# Side-chain changes in a minibinder directed at LexA

The starting design is a 64-residue minibinder that rests its β-strands against the repressor LexA from Permianibacter. No experiments inform this account: the structures and the effects on binding are all computational predictions.

Target sequence: MSQLFHERLADLRDRFQREQRIPSCRELAKDWSVSSTAVWKLFARLREHGYLKQEGNRWLPDTAFFARAMAPATIPAGEPVELPSDDGDEGFVIDQYLVDNPSRSVLYTVRGDSMIDAGIHDGDVAVLELRSQAKEGDIVAAYVDGKLTLKKLARMNGKYVLIPCNKMYPVIRPERTLEIYGVLVGLVRKYR

Starting binder sequence: QAVAEEIDKDGESVKVEIDGKIVEAEIRQQEGNFMHLSYEKVNYLYRIKDGKLYLLQKNSTLEV

Folding the sequences together gives this model.
């Protein structure tokens, strides 16, 4: 694909990050100083390659719009490697990697430090898959004794308990109810 | 706590009390005894018990 095609796609990706929409062909014709027909032809090519989709008179991102290239695999000694291109090797979508079941997944910002020994820090974004059942060793979001909390599910003396991953916190032995809300399946942390 | 009964089973909404008003909130998701409602683009988590809804939390923070 042409260098201009990739430059326009990159511009659209940046605009979408800022504005959460794809601008109209007329808006982009003005901004790029080209005809609306030229923008429409670009959008048709982007649709053909899975970057955009059309719903009525609106253009929306499609799956490839959010894809990124993985860095090249480890190369056996002495063998040349062809570097991946943006149009040939893009297939990694971070959201799809983290979220297997999007209709049953929710995000929460973690507050507190009771899970630091599991690598879960204050300010992290927890990816939960909502379900009412979990197995020993899962980190669960559970309703216990009037509140929702995130802990490791375990059994003690044949009964389920919740274990903080921090020695400064006690094991939670439910007195009345333990209801699983979801299971932790991913974690997102930004460093800037 | 706000308490509401389920009213519209074939719709995707339920009446609940939010900020002192009975409003119609959209049901976004339900799993087990937990229901996510949306009203004016704010998400609310309710717990279902004995056919009634109880507000559990109205933010996206999980205290650990």

Residues numbered up to 64 belong to the binder, and all those above 100 belong to the target. The binder's sixth strand and flanking loops run alongside the target, with Ser60, Leu62 and Val64 making backbone hydrogen bonds to Thr109 and Arg111. Nearby, Phe34, His36, Leu45, Arg47 and Leu56 meet a patch formed by Tyr143, Glu179 and Tyr181, while Glu31 lies against Leu130 and Arg131. Each variant is built on and compared with the baseline, the best design up to that point.

## 1. Glu31Asp and Gln57Ile

Glu31Asp with Gln57Ile is predicted to leave binding about the same. On strand 2, the shorter Asp31 gives up packing against Leu130 and Arg131 for a salt bridge with Arg104. On strand 5, Ile57 settles against Tyr108 and Leu148, which glutamine only grazed, while Glu63 loses its backbone hydrogen bond to Thr149. Gains and losses may cancel, and the starting design remains the baseline.

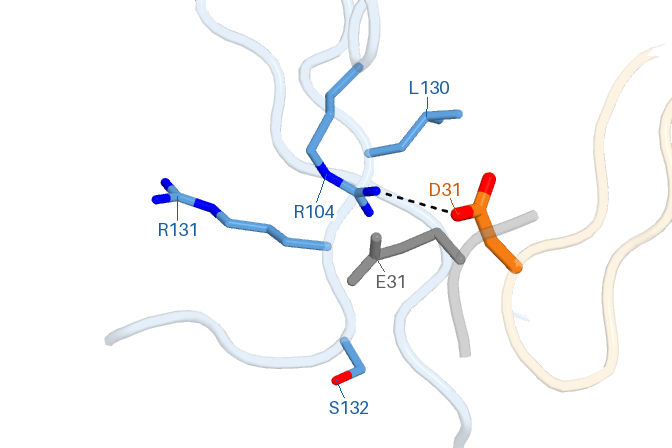
Glu31Asp near Arg104, Leu130 and Arg131, with the old side chain gray, the new one orange and target residues blue. The close-ups each come from a single predicted structure, whose polar contacts are dashed; some don't hold up in repeat predictions, and the text doesn't count them.

## 2. Thr61Ser and Leu62Asn

The variant carrying Thr61Ser and Leu62Asn is predicted to bind much more weakly. In the baseline's sixth strand, Thr61 contacts Arg111 and Leu62 lies among Tyr108, Leu148 and Leu150. The variant cannot be placed reliably, but a polar amide probably suits that hydrophobic surface poorly, and serine offers less packing than threonine. Neither change is kept.

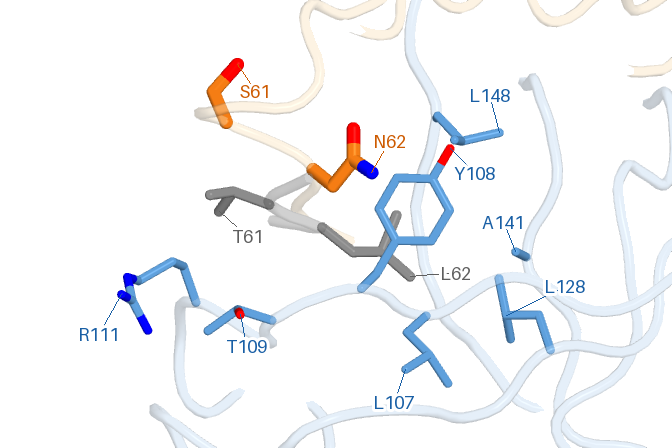
Leu62Asn and Thr61Ser laid onto the earlier design's pose, near Tyr108, Arg111 and Leu148.

## 3. Lys49Tyr and Ser60Val

Together, Lys49Tyr and Ser60Val are predicted to impair binding severely. Lys49, on strand 4, has no stable target contact, whereas the loop residue Ser60 bonds to Thr109 through its backbone. A branched valine might strain this loop, although the variant's pose is too uncertain to show it and the tyrosine could also contribute. The baseline stands.

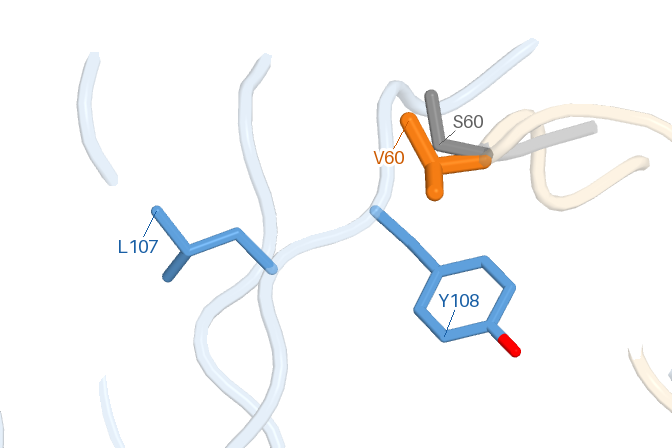
Ser60Val beside Leu107 and Tyr108.

## 4. Phe34Trp and Leu45Lys

Combining Phe34Trp with Leu45Lys gives a design predicted to bind far more weakly. Phe34, on strand 3, normally covers Tyr143, Glu179 and Tyr181, and Leu45, on strand 4, also touches Tyr181. No dependable pose emerges. The larger indole may crowd the patch, and lysine would bring charge into a nonpolar contact. Both changes are discarded.

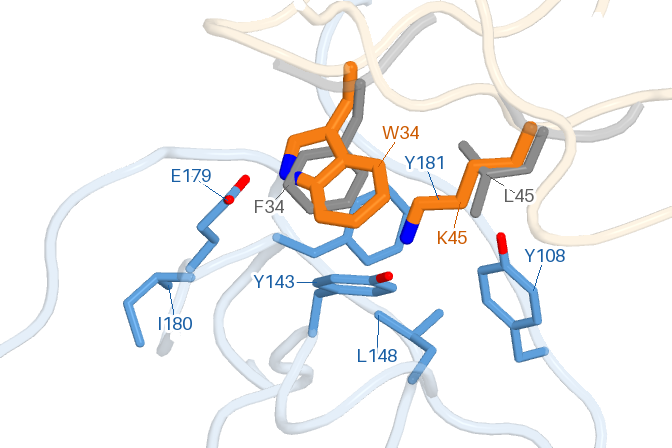
Phe34Trp and Leu45Lys laid onto the earlier design's pose, facing Tyr143, Glu179 and Tyr181.

## 5. Phe34Trp and Val64Tyr

Phe34Trp, now paired with Val64Tyr, is predicted to impair binding greatly. The terminal Val64 sits against Val110, Gly112 and Leu150, where a phenol ring may be too large. With no trustworthy pose and both positions enlarged, the loss cannot be assigned to either. The baseline is unchanged.

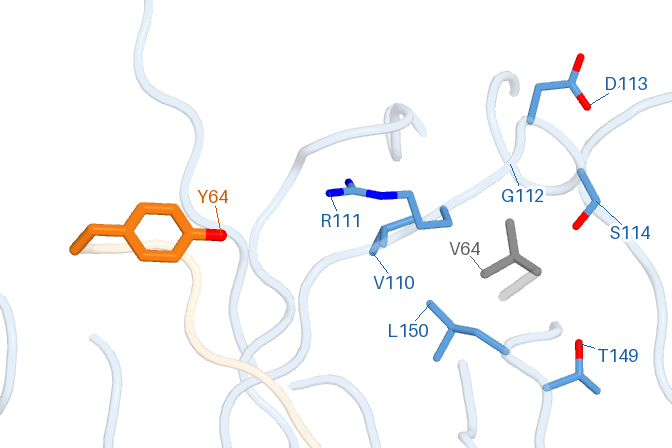
Val64Tyr laid onto the earlier design's pose, near Val110, Gly112 and Leu150.

## 6. Leu45Met and Val64Thr

With Leu45Met and Val64Thr, the design is predicted to bind more weakly. Its placement is uncertain, so the explanation rests on the old contacts. Threonine resembles valine in shape but would bring a hydroxyl to the nonpolar Val110 and Leu150, and flexible methionine may sit less firmly on Tyr181. The pair is dropped.

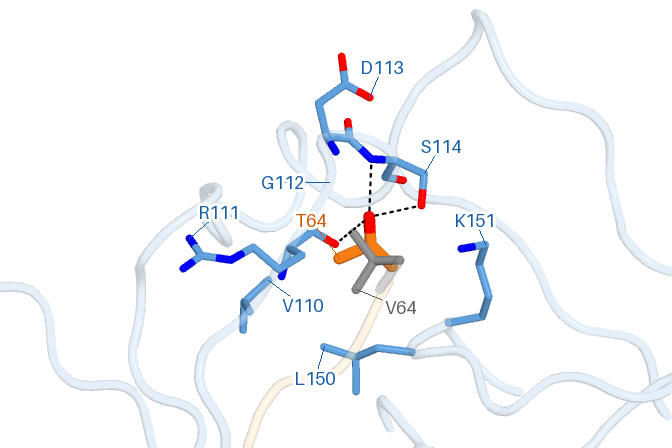
Val64Thr near Val110, Gly112 and Leu150.

## 7. Thr61Ile and Val64Ile

Thr61Ile and Val64Ile are together predicted to improve binding. Ile61 retains the contact with Arg111 and adds Thr109. Ile64 preserves valine's packing and backbone bond while also reaching Met115. Between them, Glu63 trades its backbone hydrogen bond to Thr149 for a salt bridge with Arg111. Isoleucine keeps the β-branching that favors an extended chain and adds nonpolar surface, which plausibly explains the gain, though the individual contributions are unknown. This variant becomes the baseline.

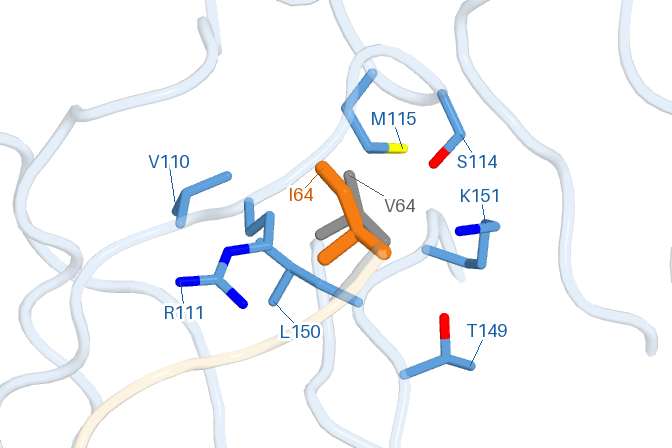
Val64Ile among Val110, Met115 and Leu150.

## 8. Gln57Val and Ser60Gly

Adding Gln57Val and Ser60Gly yields a variant predicted to bind more tightly. Val57 rests on Tyr108, improving on glutamine's glancing contact, and Gly60 maintains the backbone bond to Thr109. Glycine's conformational freedom may ease the turn into strand 6. The contacts explain the result only partly, since Glu31 leaves Leu130 and Arg131, and Leu62 leaves Leu150. Both changes enter the baseline.

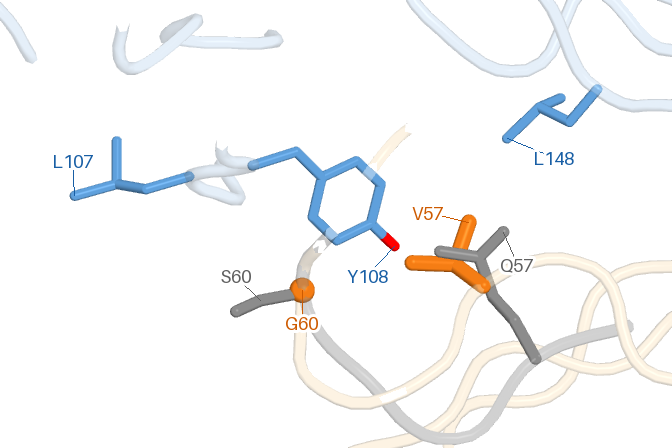
Ser60Gly and Gln57Val near Leu107, Tyr108 and Leu148.

## 9. Phe34Arg and Arg47Ser

Phe34Arg with Arg47Ser is predicted to impair binding substantially. Arg34 takes over the salt bridge to Glu179 from strand 4's Arg47 and still touches Tyr181, but it leaves Tyr143, which Ser47 scarcely reaches. His36 also loses its hold on Tyr181, although Leu62 regains Leu150. Preserving the charge pair apparently cannot compensate for poorer coverage of the tyrosines. The variant is set aside.

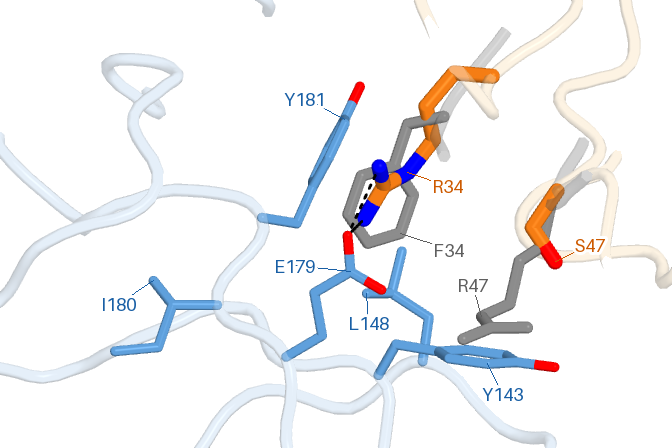
Phe34Arg and Arg47Ser opposite Tyr143, Glu179 and Tyr181.

## 10. Arg47Glu and Leu62Ala

The variant with Arg47Glu and Leu62Ala is predicted to bind much more weakly. It has no reliable pose, and either change could be responsible. Glutamate would face Glu179 with a like charge in place of a salt bridge, while alanine is probably too short to fill leucine's place against Tyr108 and Leu148. Neither is carried forward.

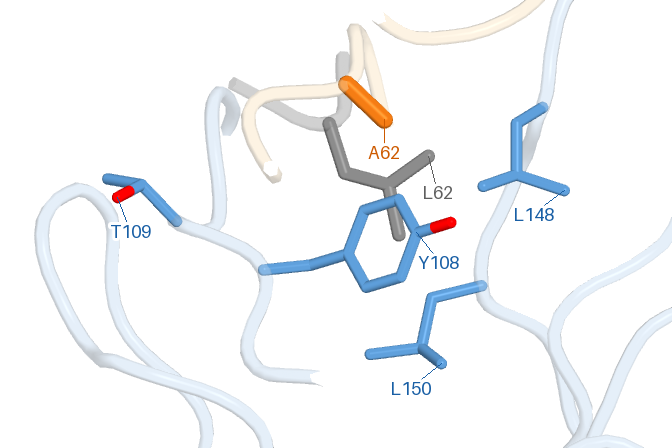
Leu62Ala near Tyr108, Leu148 and Leu150.

## 11. Phe34Pro and Leu45Met

Phe34Pro and Leu45Met are jointly predicted to impair binding heavily. The binder shifts: both residues still touch Tyr181, but Pro34 exchanges Tyr143 and Glu179 for Leu130, Arg131 and Ser132, and Met45 adds Tyr108 and Leu130. Asn33 loses its hydrogen bond to Glu179, and His36 disengages from Tyr181. Proline lacks both an aromatic ring and a backbone NH, so it may disturb the strand as well as the packing. The baseline is retained.

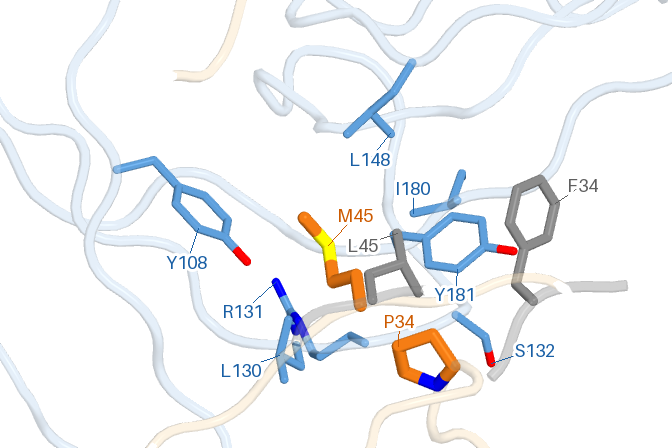
Phe34Pro and Leu45Met, with the old binder laid onto the new pose, near Tyr108, Leu130 and Tyr181.

## 12. Glu31Phe and Tyr54Thr

Introducing Glu31Phe and Tyr54Thr is predicted to improve binding. Neither old residue holds a consistent target contact in the baseline. Phe31 now lies across Leu130, Arg131 and Ser132, where a ring can cover both leucine and the aliphatic part of arginine. Thr54, on strand 5, merely brushes Gly146, and Arg47 gains a hydrogen bond to Tyr143. Phenylalanine is the likelier contributor, though it is not tested alone. Both changes join the baseline.

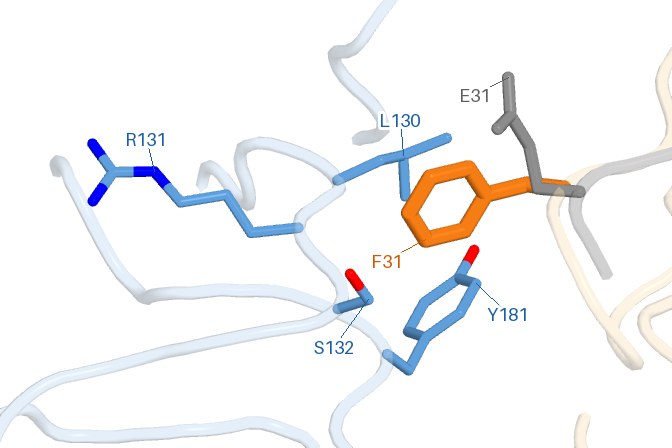
Glu31Phe against Leu130, Arg131 and Ser132.

## 13. Gln29Phe and Gly60Glu

With Gln29Phe and Gly60Glu, the design is predicted to bind far more weakly. On strand 2, Phe29 replaces a hydrogen bond to the Ser103 backbone with packing on Leu130. Glu60 keeps the backbone bond to Thr109, but Phe31 loses Ser132 and Arg47 loses its hydrogen bond to Tyr143. These modest differences hardly explain so large a drop; the loop may accommodate glutamate poorly. The variant is not adopted.

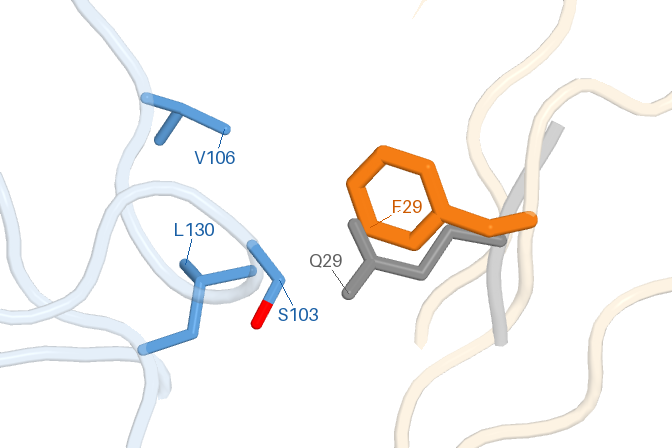
Gln29Phe near Ser103, Val106 and Leu130.

## 14. Gln29Phe and Arg47His

Gln29Phe combined with Arg47His is predicted to have little effect on binding. Phe29 again trades Ser103 for Leu130. His47 packs against Tyr143 and Glu179, and a hydrogen bond to Glu179 replaces arginine's salt bridge and bond to Tyr143. Phe31 additionally reaches Tyr181, Phe34 reaches Ile180, and Leu56 reaches Lys147. Because Phe29 is tolerated here, Gly60Glu becomes the stronger suspect in variant 13. The baseline stays as it is.

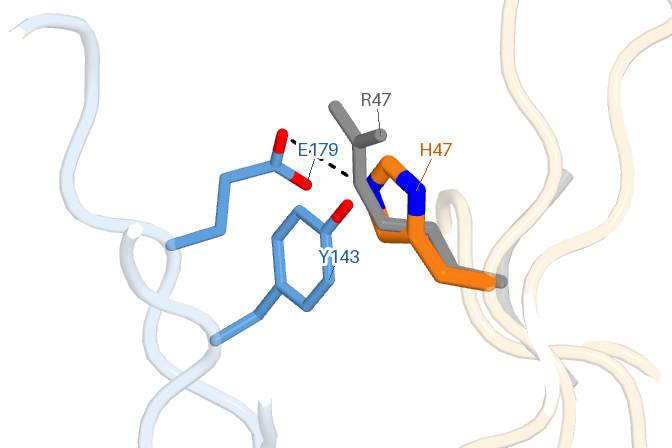
Arg47His beside Tyr143 and Glu179.

## 15. Val16Ala and Arg47His

Predicted binding is essentially unchanged by Val16Ala and Arg47His. Position 16, on strand 1, makes no lasting target contact with either side chain, making this a clearer test of histidine. His47 repeats its packing and its hydrogen bond to Glu179, and Phe34 and Leu56 again reach Ile180 and Lys147. A polar ring thus appears able to substitute for arginine, but without an advantage neither change is kept.

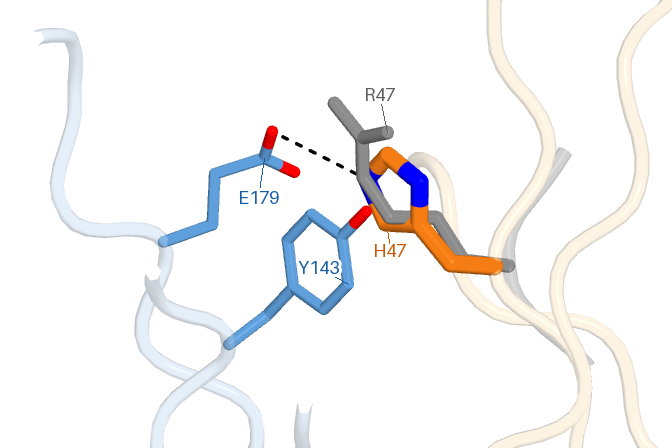
Arg47His facing Tyr143 and Glu179.

## 16. Ser13Thr and Glu63Asp

The variant bearing Ser13Thr and Glu63Asp is predicted to bind about as well as the baseline. Position 13, on strand 1, remains without a steady target contact. On strand 6, Asp63 forms a salt bridge with Arg111, whereas Glu63 only skims Arg111, Leu148 and Thr149. The charge pair may gain little over interaction with water. The baseline is kept.

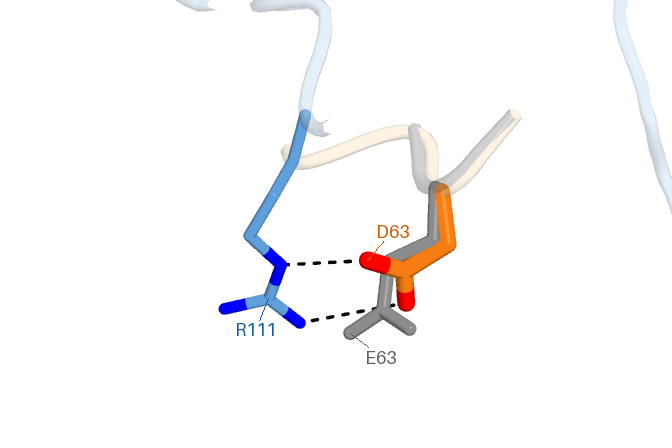
Glu63Asp next to Arg111.

## 17. Gln29Asn and Arg47Gln

Gln29Asn together with Arg47Gln is predicted to impair binding. The shorter Asn29 loses the bond to Ser103 without offering replacement packing. Gln47 still lies against Tyr143 and hydrogen-bonds to both it and Glu179, while Lys49 takes up a salt bridge with Glu179. The loss may arise at position 29, or because an amide covers this patch less well than arginine or histidine. Both changes are dropped.

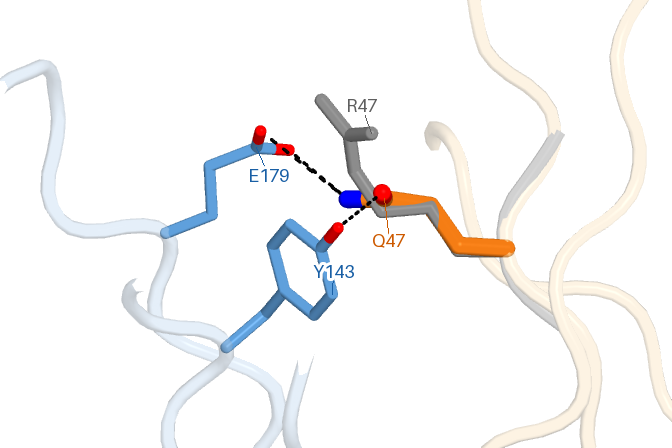
Arg47Gln near Tyr143 and Glu179.

## 18. Phe34Leu and Leu56Thr

Phe34Leu with Leu56Thr gives a design predicted to bind much more weakly. Leu34 keeps only Tyr181 of phenylalanine's partners, Asn33 and His36 lose their hydrogen bonds to Glu179 and Tyr181, and Phe31 loses Ser132. On strand 5, the more polar Thr56 retains Tyr143 and Leu148 and adds Lys147. New contacts of Val57 with Leu148, Leu62 with Leu150 and Glu63 with Lys147 do not compensate. The pattern suggests that the ring at position 34 supports its neighbors' interactions, although threonine may share responsibility. The baseline holds.

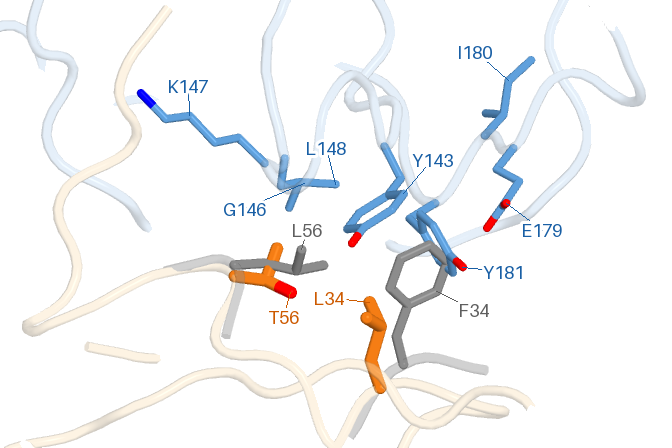
Leu56Thr and Phe34Leu near Tyr143, Leu148 and Tyr181.

## The final design

The best design overall is variant 12, which carries Glu31Phe, Tyr54Thr, Gln57Val, Ser60Gly, Thr61Ile and Val64Ile. It is predicted to bind far more tightly than the starting design, and its interface is modelled with confidence.

Final binder sequence: QAVAEEIDKDGESVKVEIDGKIVEAEIRQQFGNFMHLSYEKVNYLYRIKDGKLTLLVKNGILEI

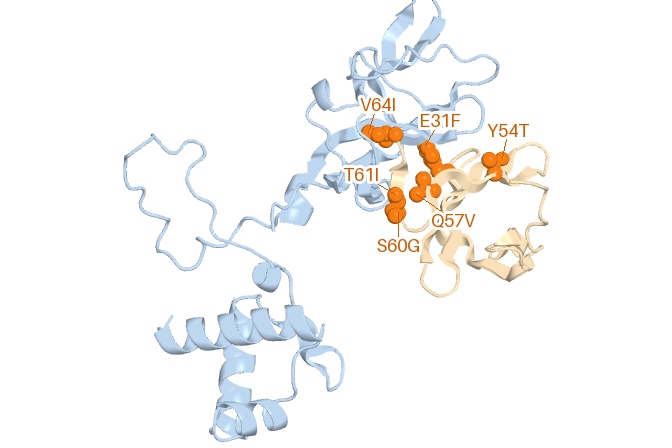
The final complex, with the target pale blue, the binder pale orange and side chains that differ from the start shown as orange spheres.

## What the predictions favor against LexA

Because every variant contains paired changes, preferences at single positions remain inferences. Along the target strand bearing Thr109 and Arg111, the predictions favor backbone pairing supported by aliphatic side chains: valine at binder position 57, isoleucine at 61 and 64, and leucine at 62. They favor a small residue, glycine or serine, at 60. Variants with valine or glutamate at 60, asparagine or alanine at 62, or threonine or tyrosine at 64 are all predicted to bind more weakly.

At the patch of Tyr143, Glu179 and Tyr181, the predictions favor Phe34, supported by Leu45, Leu56 and the hydrogen bonds of Asn33 and His36. Every variant replacing Phe34, whether with a larger ring, a charge, proline or leucine, fares much worse. Position 47 appears to need a side chain that both covers Tyr143 and bonds to Glu179, with arginine and histidine favored over glutamine, and serine and glutamate best avoided. Beside this patch, phenylalanine at 31 suits Leu130, Arg131 and Ser132. Overall, the predictions favor well-fitted nonpolar packing around preserved hydrogen bonds, and show little benefit from additional salt bridges.